# Shaping a minibinder against a helical face of Vibrio FliJ

A phenylalanine lies near the middle of a long helical face of the flagellar protein FliJ from Vibrio, with leucines and an isoleucine nearby and charged residues along the margins. This face is the target for an 87-residue minibinder that meets it mainly through two helices.

Target sequence: MEAENAKRKLKTFILLLEKADEEVGFAQHLLKQTRERYEENERNIQLLELEVDRINKTLQSKQVSVYALKTSMYFSGQLNSGIGFCLSERERISKEFEMRKGTLNKAYRRSFGIKSLIEKNEQIILDAEQKKEQEMIDDISLLRVL

Starting binder: MSFFDDDDDEGLTDEERDDKELARELIRILIAYLRRLLNSPNPNSPVTRRLASIFAEMAKELLENFDLTEEDREELEDVIRELKKRA

In silico complex, binder last:
């Protein structure tokens, strides 16, 4: 009766584990996408910073007209504006990454909990089988005494 | 006999020569970045759209303020046109 109940529960828990593992896979996929967006945004920041530095070095090494100087300062200002926007985006992506990390951890805990229930029911079945085997051994020993 | 450099013979001062070199560098920056935005896997994202707007405005300023070669002007205008098609 107890072992039969455990066998029935195992069938249910195995199906629930499949669904929980699908949720883990989906959460992993979303976290990977967020990581890739973060890395792309970091590349944008680095490249924009390099170009600002290049413009400044060019202006330090050359004698350009006042007109060209104003245009280059405008460019540098616009590049810095772009950097500022990417820095704001960095904060937004970082918050999303932490949220999706939490979602993944929650999915992992659910999967682990179902695995624990499976192990418990497998042990109930194993204990029942070992008990039957020991009872058979004990019965044989009693026959020898008698 | 050719003791003049090219800029002196063409009427270019050192300042005018340096202006042209700066313009070429700014064009290189714009084209490289506009092409990167064109190849973005997410062309409609707020980041891509904002950066595209910033670089398009910078390109307009460059086209108005520097005497670009026809080759550079055409390339810059082509990349901007491609970005607008994806908007």
């Amino acid at each position: 009766m107890e072992a039969e109940n455990a066998k029935r529960k195992l069938k249910t828990f195995i199906l629930l584990l499949e669904k929980a593992d699908e949720e883990v896979g989906f959460a992993q996929h979303l976290l990977k996408q967020t990581r890739e967006r973060y890395e792309e945004n970091e590349r944008n920041i680095q490249l924009l910073e390099l170009e600002v530095d290049r413009i400044n070095k060019t202006l330090q090494s050359k004698q350009v007209s006042v007109y060209a100087l104003k245009t280059s300062m405008y460019f540098s200002g616009q590049l810095n504006s772009g950097i500022g926007f990417c820095l704001s985006e960095r904060e937004r992506i970082s918050k999303e990454f932490e949220m999706r990390k939490g979602t993944l951890n929650k999915a992992y805990r659910r999967s682990f909990g179902i695995k624990s229930l499976i192990e418990k029911n497998e042990q109930i079945i194993l204990d029942a089988e070992q008990k039957k085997e020991q009872e058979m051994i004990d019965d044989i020993s009693l026959l020898r005494v008698l | 006999m050719s003791f003049f450099d090219d800029d002196d013979d063409e009427g270019l001062t050192d300042e005018e020569r340096d202006d042209k070199e700066l313009a070429r560098e700014l064009i290189r920056i714009l084209i490289a970045y506009l092409r990167r935005l064109l190849n973005s896997p997410n062309p409609n994202s707020p980041v891509t759209r904002r950066l595209a707007s910033i670089f398009a405005e910078m390109a307009k300023e460059l086209l108005e303020n520097f005497d670009l070669t026809e080759e550079d002007r055409e390339e810059l205008e082509d990349v901007i046109r491609e970005l607008k098609k994806r908007a």

Every structure and every judgment about binding here comes from prediction, and nothing has been measured. In each round, a script applies swaps to the binder, and the result is compared with the best design so far.

## 1. E25M/R50Y

The first pair, E25M/R50Y, brings a predicted gain. In the binder's first helix, Glu25 forms a salt bridge with target Arg54 but lies near the like charge of Glu51. Methionine gives up both interactions and rests against Arg54, Ile55 and Thr58. In the second helix, Tyr50 keeps the arginine's contact with target Phe85 and adds a hydrogen bond to Ser81. Broader nonpolar contact plausibly outweighs the lost salt bridges, which include binder Arg28's to target Glu51. Both swaps are kept, and neither can be credited alone.

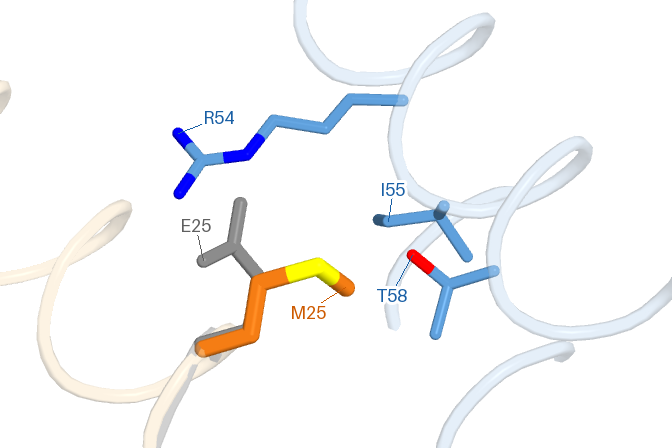
E25M beside target Arg54, Ile55 and Thr58, with the old side chain gray, the new one orange and target residues blue. In every panel, a dashed line is a polar contact in that particular model; some don't hold up in repeat predictions, and the text doesn't count them.

## 2. I54M/F66W

With I54M/F66W, the design ranks higher. Binder Ile54, in the second helix, only grazes target Gln78 and Gly82, whereas the longer, unbranched methionine settles against both and reaches Leu79. In the loop after that helix, Trp66 retains the phenylalanine's contacts with target Tyr67 and Thr71, adds Ala68, and hydrogen-bonds to Thr71. Both side chains appear to fill their sites better, although binder Tyr50 loses its hydrogen bond. Both are carried forward.

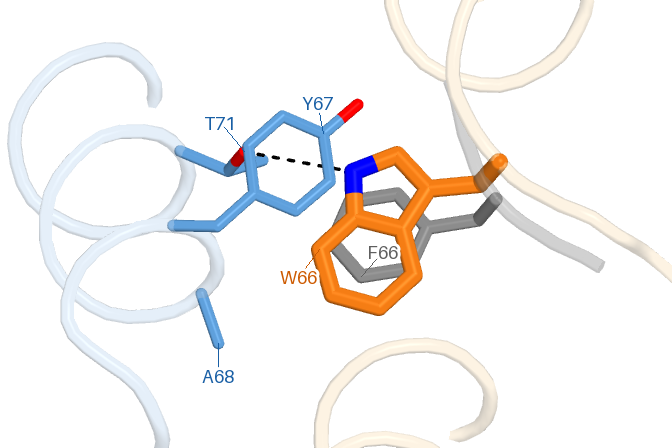
F66W with target Tyr67, Ala68 and Thr71.

## 3. I29T/N65D

I29T/N65D scores level with the best design so far and is not kept. Threonine in the first helix trades Ile29's contact with target Ile55 for hydrogen bonds to Glu51 and Arg54, perhaps an even exchange. The hydrogen bond from binder position 65 to target Tyr67 uses the backbone and survives the new side chain.

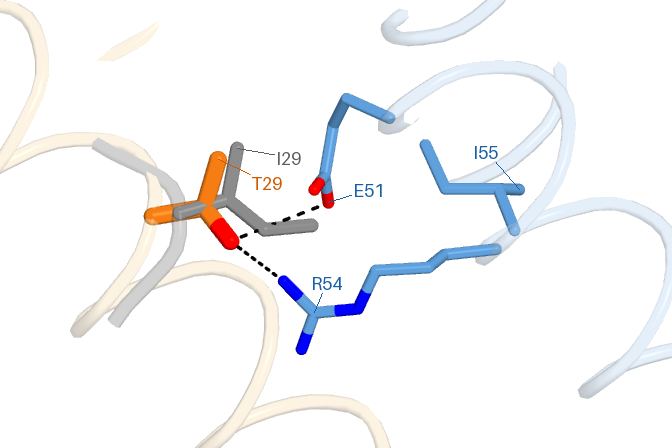
I29T with target Glu51, Arg54 and Ile55.

## 4. E21F/L51R

E21F/L51R is computed to be unfavorable and is discarded. Phe21, in the first helix, replaces a salt bridge to target Lys62 with nonpolar contact against Lys62 and Thr58. Arg51, in the second helix, still touches target Asn44 but puts a long, charged side chain where leucine sat. Binder loop residues Ser40 and Asn42 also lose their hydrogen bonds to target Glu40. Either swap could be responsible.

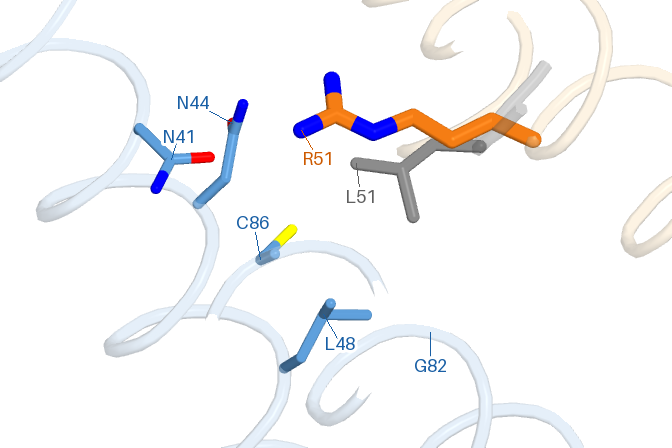
L51R among target Asn41, Asn44, Leu48, Gly82 and Cys86.

## 5. E15Q/N65D

Predicted affinity is essentially unchanged by E15Q/N65D, so neither swap is retained. Early in the first helix, glutamine lies against target Val64 and Ser65 just as glutamate does, suggesting that this contact needs no charge. Binder Asp65 again preserves the backbone hydrogen bond to target Tyr67.

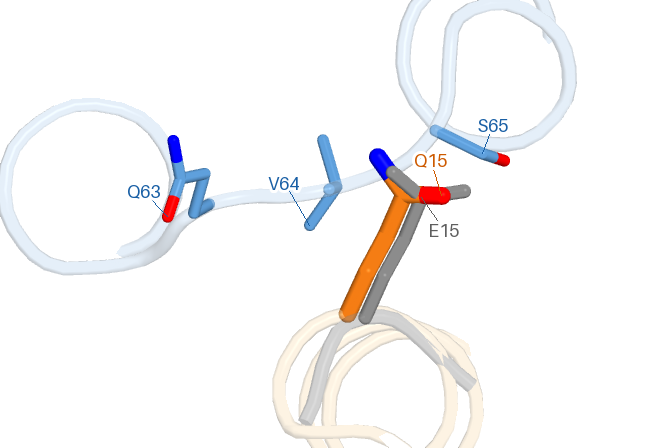
E15Q with target Gln63, Val64 and Ser65.

## 6. I29L/R36I

The pair I29L/R36I leaves the ranking about where it was and is set aside. Binder Leu29 keeps contact with target Glu51 but loses Ile55. Late in the first helix, Arg36 hydrogen-bonds to target Asn44 and leans on Leu47, while sitting near the like charge of Arg43. Isoleucine only brushes Leu47, so relief from repulsion may offset the lost contacts.

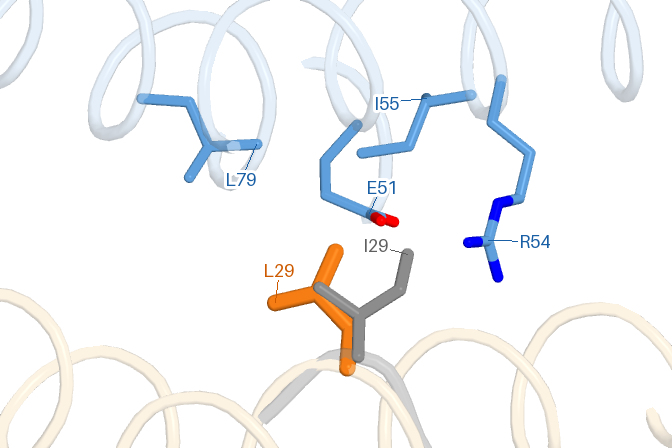
I29L with target Glu51, Arg54, Ile55 and Leu79.

## 7. D18N/L26P

D18N/L26P produces a large predicted loss and is rejected. Binder Asn18 preserves the aspartate's contact with target Lys62 and its hydrogen bond to the Gln63 backbone. Binder Leu26 spans target Ile55 and Phe75, but proline reaches only Phe75. Proline also lacks the amide hydrogen needed in the middle of a helix, making it the likelier cause, though it is not tested alone.

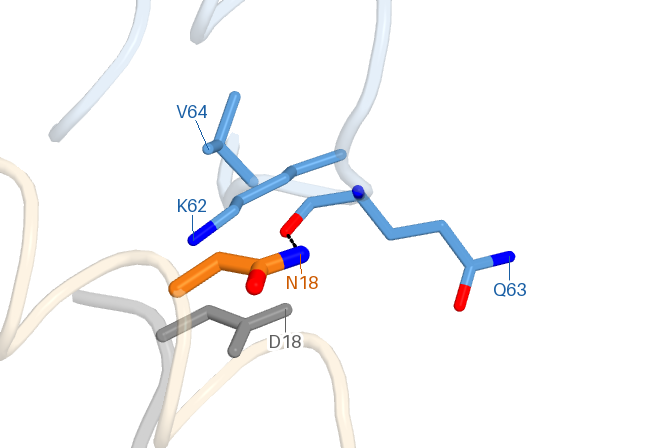
D18N with target Lys62, Gln63 and Val64.

## 8. D14S/E15Q

Swapping in D14S/E15Q makes no clear difference to the prediction, and the pair is dropped. Binder Asp14 has only a glancing contact with target Gln63, and serine has no consistent partner. Binder Gln15 stays against target Val64 and Ser65. Both negative charges seem dispensable at this edge of the interface.

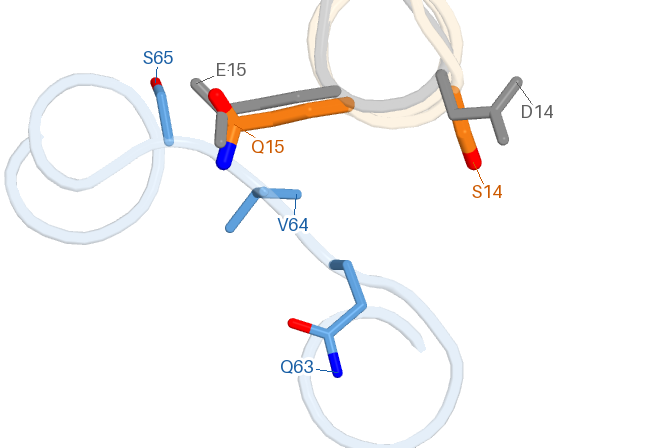
D14S/E15Q with target Gln63, Val64 and Ser65.

## 9. R36Q/L51S

R36Q/L51S scores far below the best design so far and is abandoned. Binder Gln36 keeps the hydrogen bond to target Asn44 but loses Leu47, while the small, polar Ser51 makes no lasting contact with the target. Binder Phe55 also parts from target Leu48, and the loop's hydrogen bonds to target Glu40 disappear. Since round 6 tolerates the removal of Arg36, suspicion falls on a gap left by Leu51.

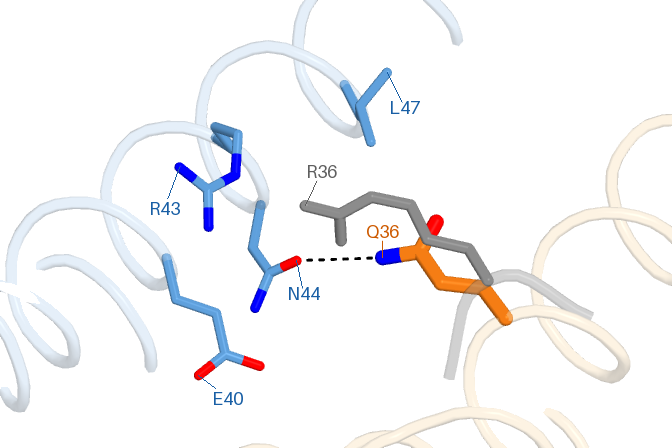
R36Q with target Glu40, Arg43, Asn44 and Leu47.

## 10. Y50F/L51I

The design carrying Y50F/L51I ranks lower and goes no further. Binder Phe50 still meets target Phe85, and binder Ile51 still meets target Asn44. The only contact lost is between binder Pro46 and target Phe85, which explains little. Isoleucine's branching near the backbone may fit the helix less well, but the missing tyrosine hydroxyl could also matter.

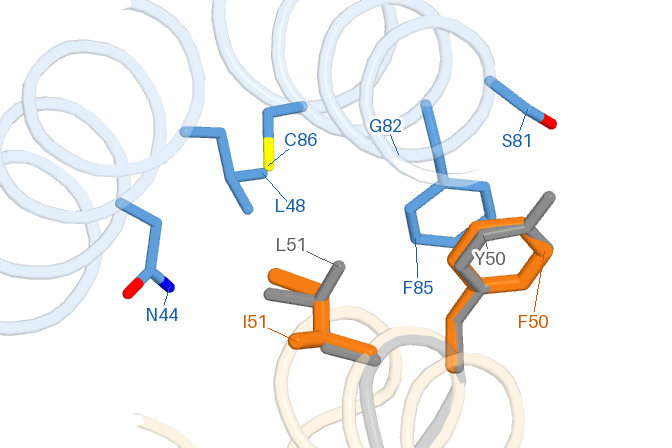
Y50F/L51I with target Asn44, Leu48, Ser81, Gly82, Phe85 and Cys86.

## 11. I29M/E57L

I29M/E57L is computed to be neutral and is not adopted. Binder Met29 remains beside target Glu51 and exchanges Ile55 for Phe75, one nonpolar partner for another. In the second helix, Leu57 skims target Tyr74 as lightly as the glutamate does, so its hydrophobic surface apparently finds little to cover.

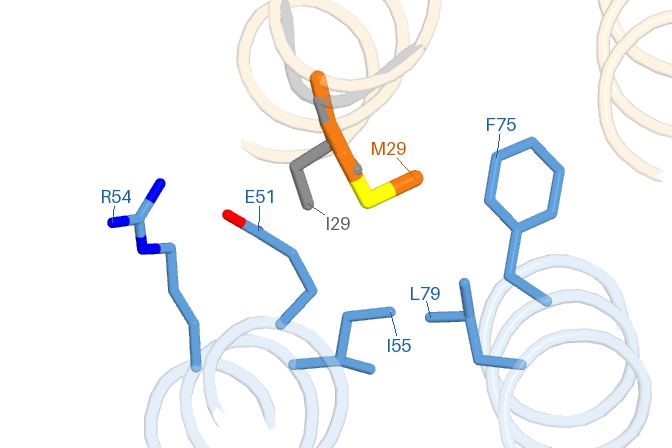
I29M with target Glu51, Arg54, Ile55, Phe75 and Leu79.

## 12. R36L/S40P

Neither a predicted gain nor a loss follows from R36L/S40P, and the pair is left behind. Binder Leu36 gives up the arginine's contacts with target Asn44 and Leu47, along with its proximity to Arg43. In the loop between the helices, Pro40 loses the serine's hydrogen bond to target Glu40. These polar contacts probably contribute little on balance.

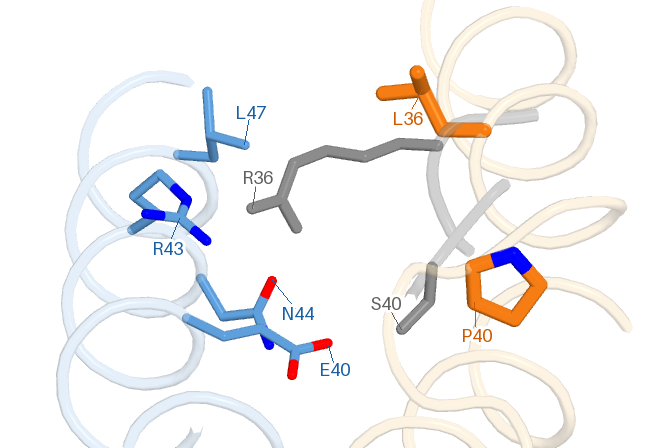
R36L/S40P with target Glu40, Arg43, Asn44 and Leu47.

## 13. E15Q/L62F

With E15Q/L62F, the design ranks about the same, so it is not kept. Binder Gln15 again holds its contacts with target Val64 and Ser65. In the second helix, Phe62 keeps the leucine's contact with target Phe75 and extends to Thr71. There is apparently room for a ring, but the extra contact earns no clear advantage.

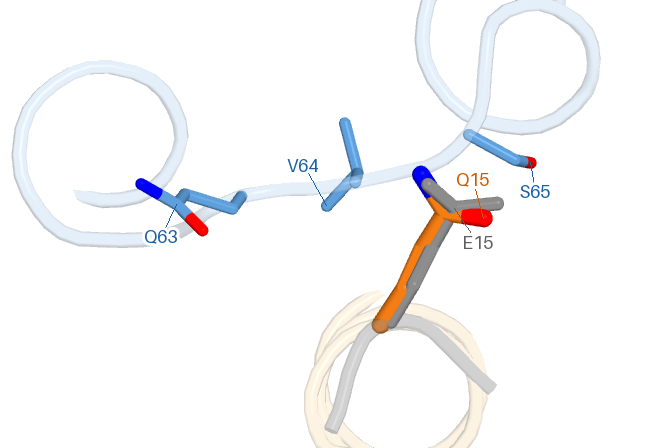
E15Q beside target Gln63, Val64 and Ser65.

## 14. E15M/E21R

E15M/E21R leaves predicted affinity much as it was and is set aside. Binder Met15 lies against target Val64 and Ser65, like the glutamate before it. Binder Arg21 turns the salt bridge with target Lys62 into a meeting of like charges. Tolerance of this reversal suggests that the bridge is worth little, and points toward L51R as the cause of the loss in round 4.

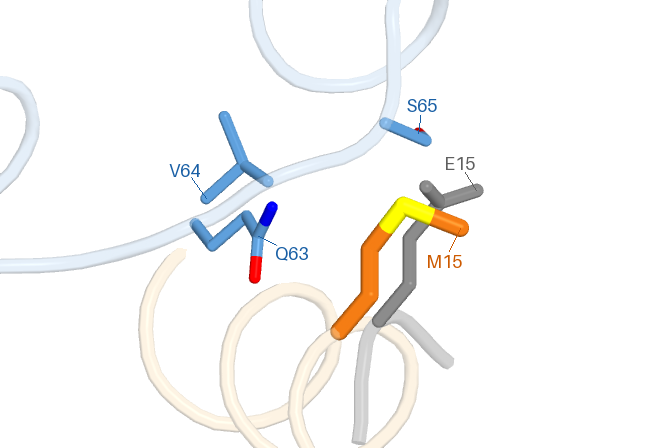
E15M with target Gln63, Val64 and Ser65.

## 15. D14T/E21D

The swaps D14T/E21D score on a par with the best design so far and are not retained. Binder Thr14 sits more firmly against target Gln63. Binder Asp21 maintains the salt bridge to target Lys62, and binder Asp18 forms another. Water may compete for these charges, which would explain why the added pairing brings no evident benefit.

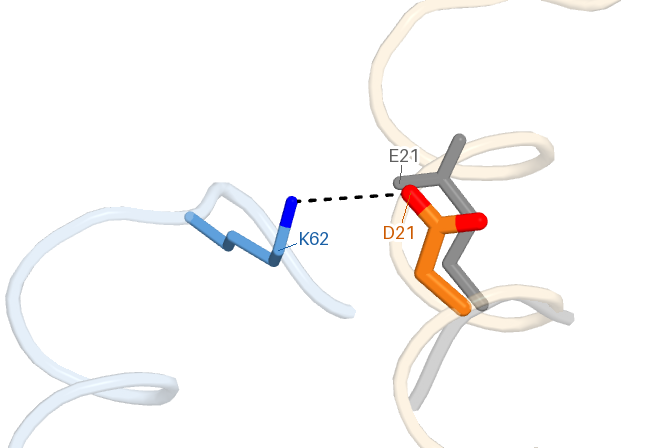
E21D with target Lys62.

## 16. M54V/E61L

A predicted loss accompanies M54V/E61L, and both swaps are discarded. Binder Val54 retains target Gln78 but no longer reaches Leu79 or Gly82. Further along the second helix, Leu61 touches target Tyr74 as the glutamate does. Binder Met58 also loses target Leu79, and Trp66 loses its hydrogen bond to target Thr71. Shortening residue 54 is the more apparent cause, though Leu61 may contribute.

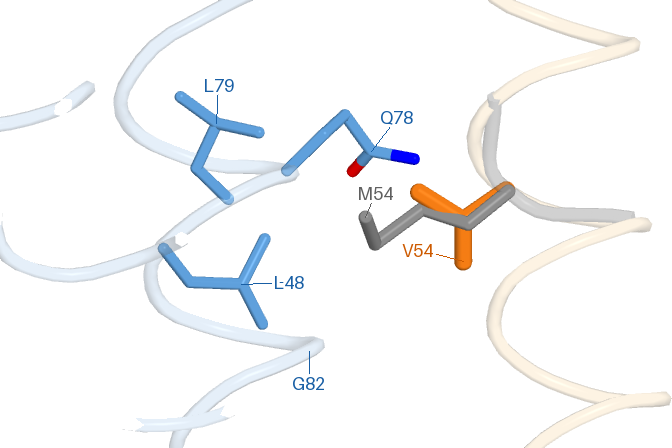
M54V with target Leu48, Gln78, Leu79 and Gly82.

## 17. D19K/L30K

D19K/L30K is computed to be strongly unfavorable and is rejected. Binder Asp19 hydrogen-bonds to both the side chain and backbone of target Ser65; lysine loses these bonds and lies against Tyr67 instead. Neighboring binder residues Glu15 and Asp18 also lose contacts with the target loop. Meanwhile, Lys30 gives up the leucine's contact with target Phe75 and brings charge to a nonpolar patch. Either disruption of the first helix's hold could account for the result.

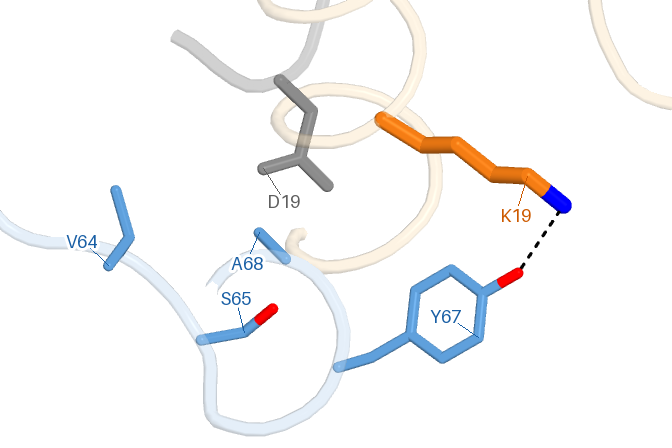
D19K with target Val64, Ser65, Tyr67 and Ala68.

## 18. L51Q/M54I

L51Q/M54I ranks lower and is dropped. Binder Gln51 only grazes target Asn44, Leu48 and Cys86, and binder Phe55 loses target Leu48. Returning binder position 54 to isoleucine keeps target Gln78 but forfeits Leu79 and Gly82, as valine does. Both swaps seem to loosen the second helix's fit, and their effects cannot be separated.

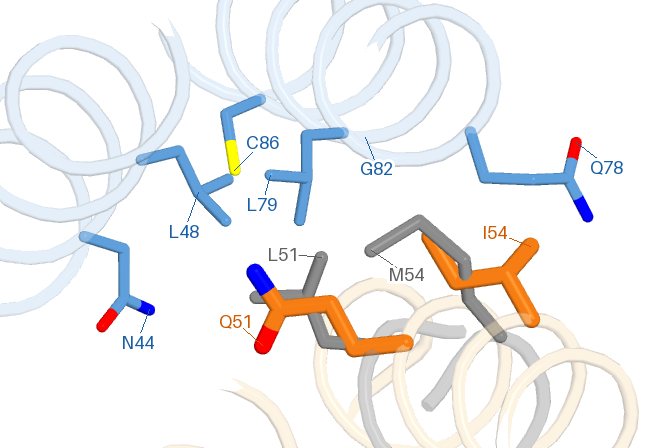
L51Q/M54I with target Asn44, Leu48, Gln78, Leu79, Gly82 and Cys86.

## 19. P46S/L62F

The prediction hardly moves with P46S/L62F, and the pair is not adopted. At the start of the second helix, Ser46 keeps the proline's contact with target Phe85 and adds a hydrogen bond to Glu89. Binder Phe62 again touches target Thr71 and Phe75. As in round 13, additional contacts need not raise predicted affinity.

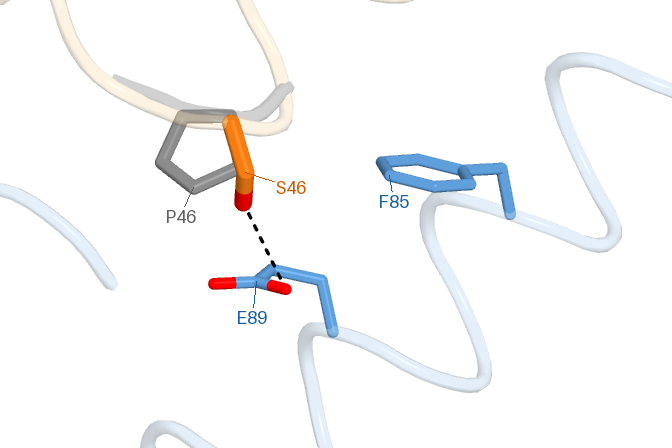
P46S with target Phe85 and Glu89.

## The resulting design and what the site favors

The best design overall comes from round 2 and carries E25M/R50Y/I54M/F66W. It ranks above the starting binder, and its interface is predicted with confidence.

Final binder: MSFFDDDDDEGLTDEERDDKELARMLIRILIAYLRRLLNSPNPNSPVTRYLASMFAEMAKELLENWDLTEEDREELEDVIRELKKRA

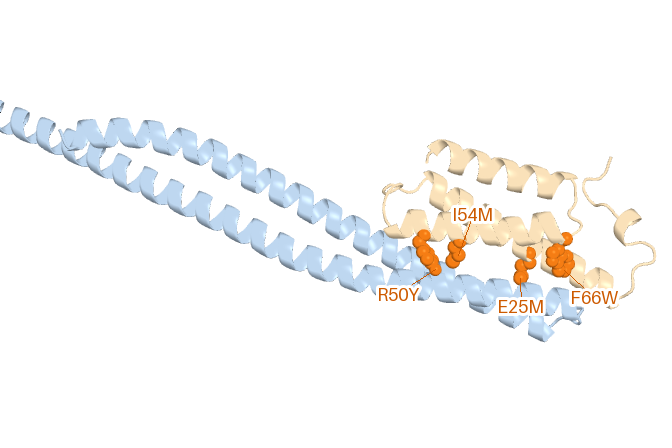
The final complex, with the target pale blue, the binder pale orange and side chains that differ from the start as orange spheres.

The predictions favor continuous nonpolar cover of the target's middle. Binder Leu26, Leu30, Met58 and Leu62 surround target Phe75, while Tyr33 and Phe55 cover target Leu48. The two improving pairs support methionines at binder positions 25 and 54, reaching target Ile55 and Leu79 respectively, together with Tyr50 against target Phe85 and Trp66 beside target Thr71. Binder Asp19 supplies a likely polar anchor at target Ser65. Leucine appears best at binder position 51, since every design replacing it ranks lower, even with isoleucine. All swaps come in pairs, so these assignments to single positions remain inferences.

Binder positions 14, 15, 21, 29 and 36 accept varied side chains, and extra polar contacts at the margins bring no clear predicted gain. The predictions argue against proline at position 26, short branched residues at 54, polar or charged residues at 51, and lysines at 19 and 30 together. What they favor for this target is intact helices, a preserved aspartate at its loop, and hydrophobic side chains long enough to reach its surface.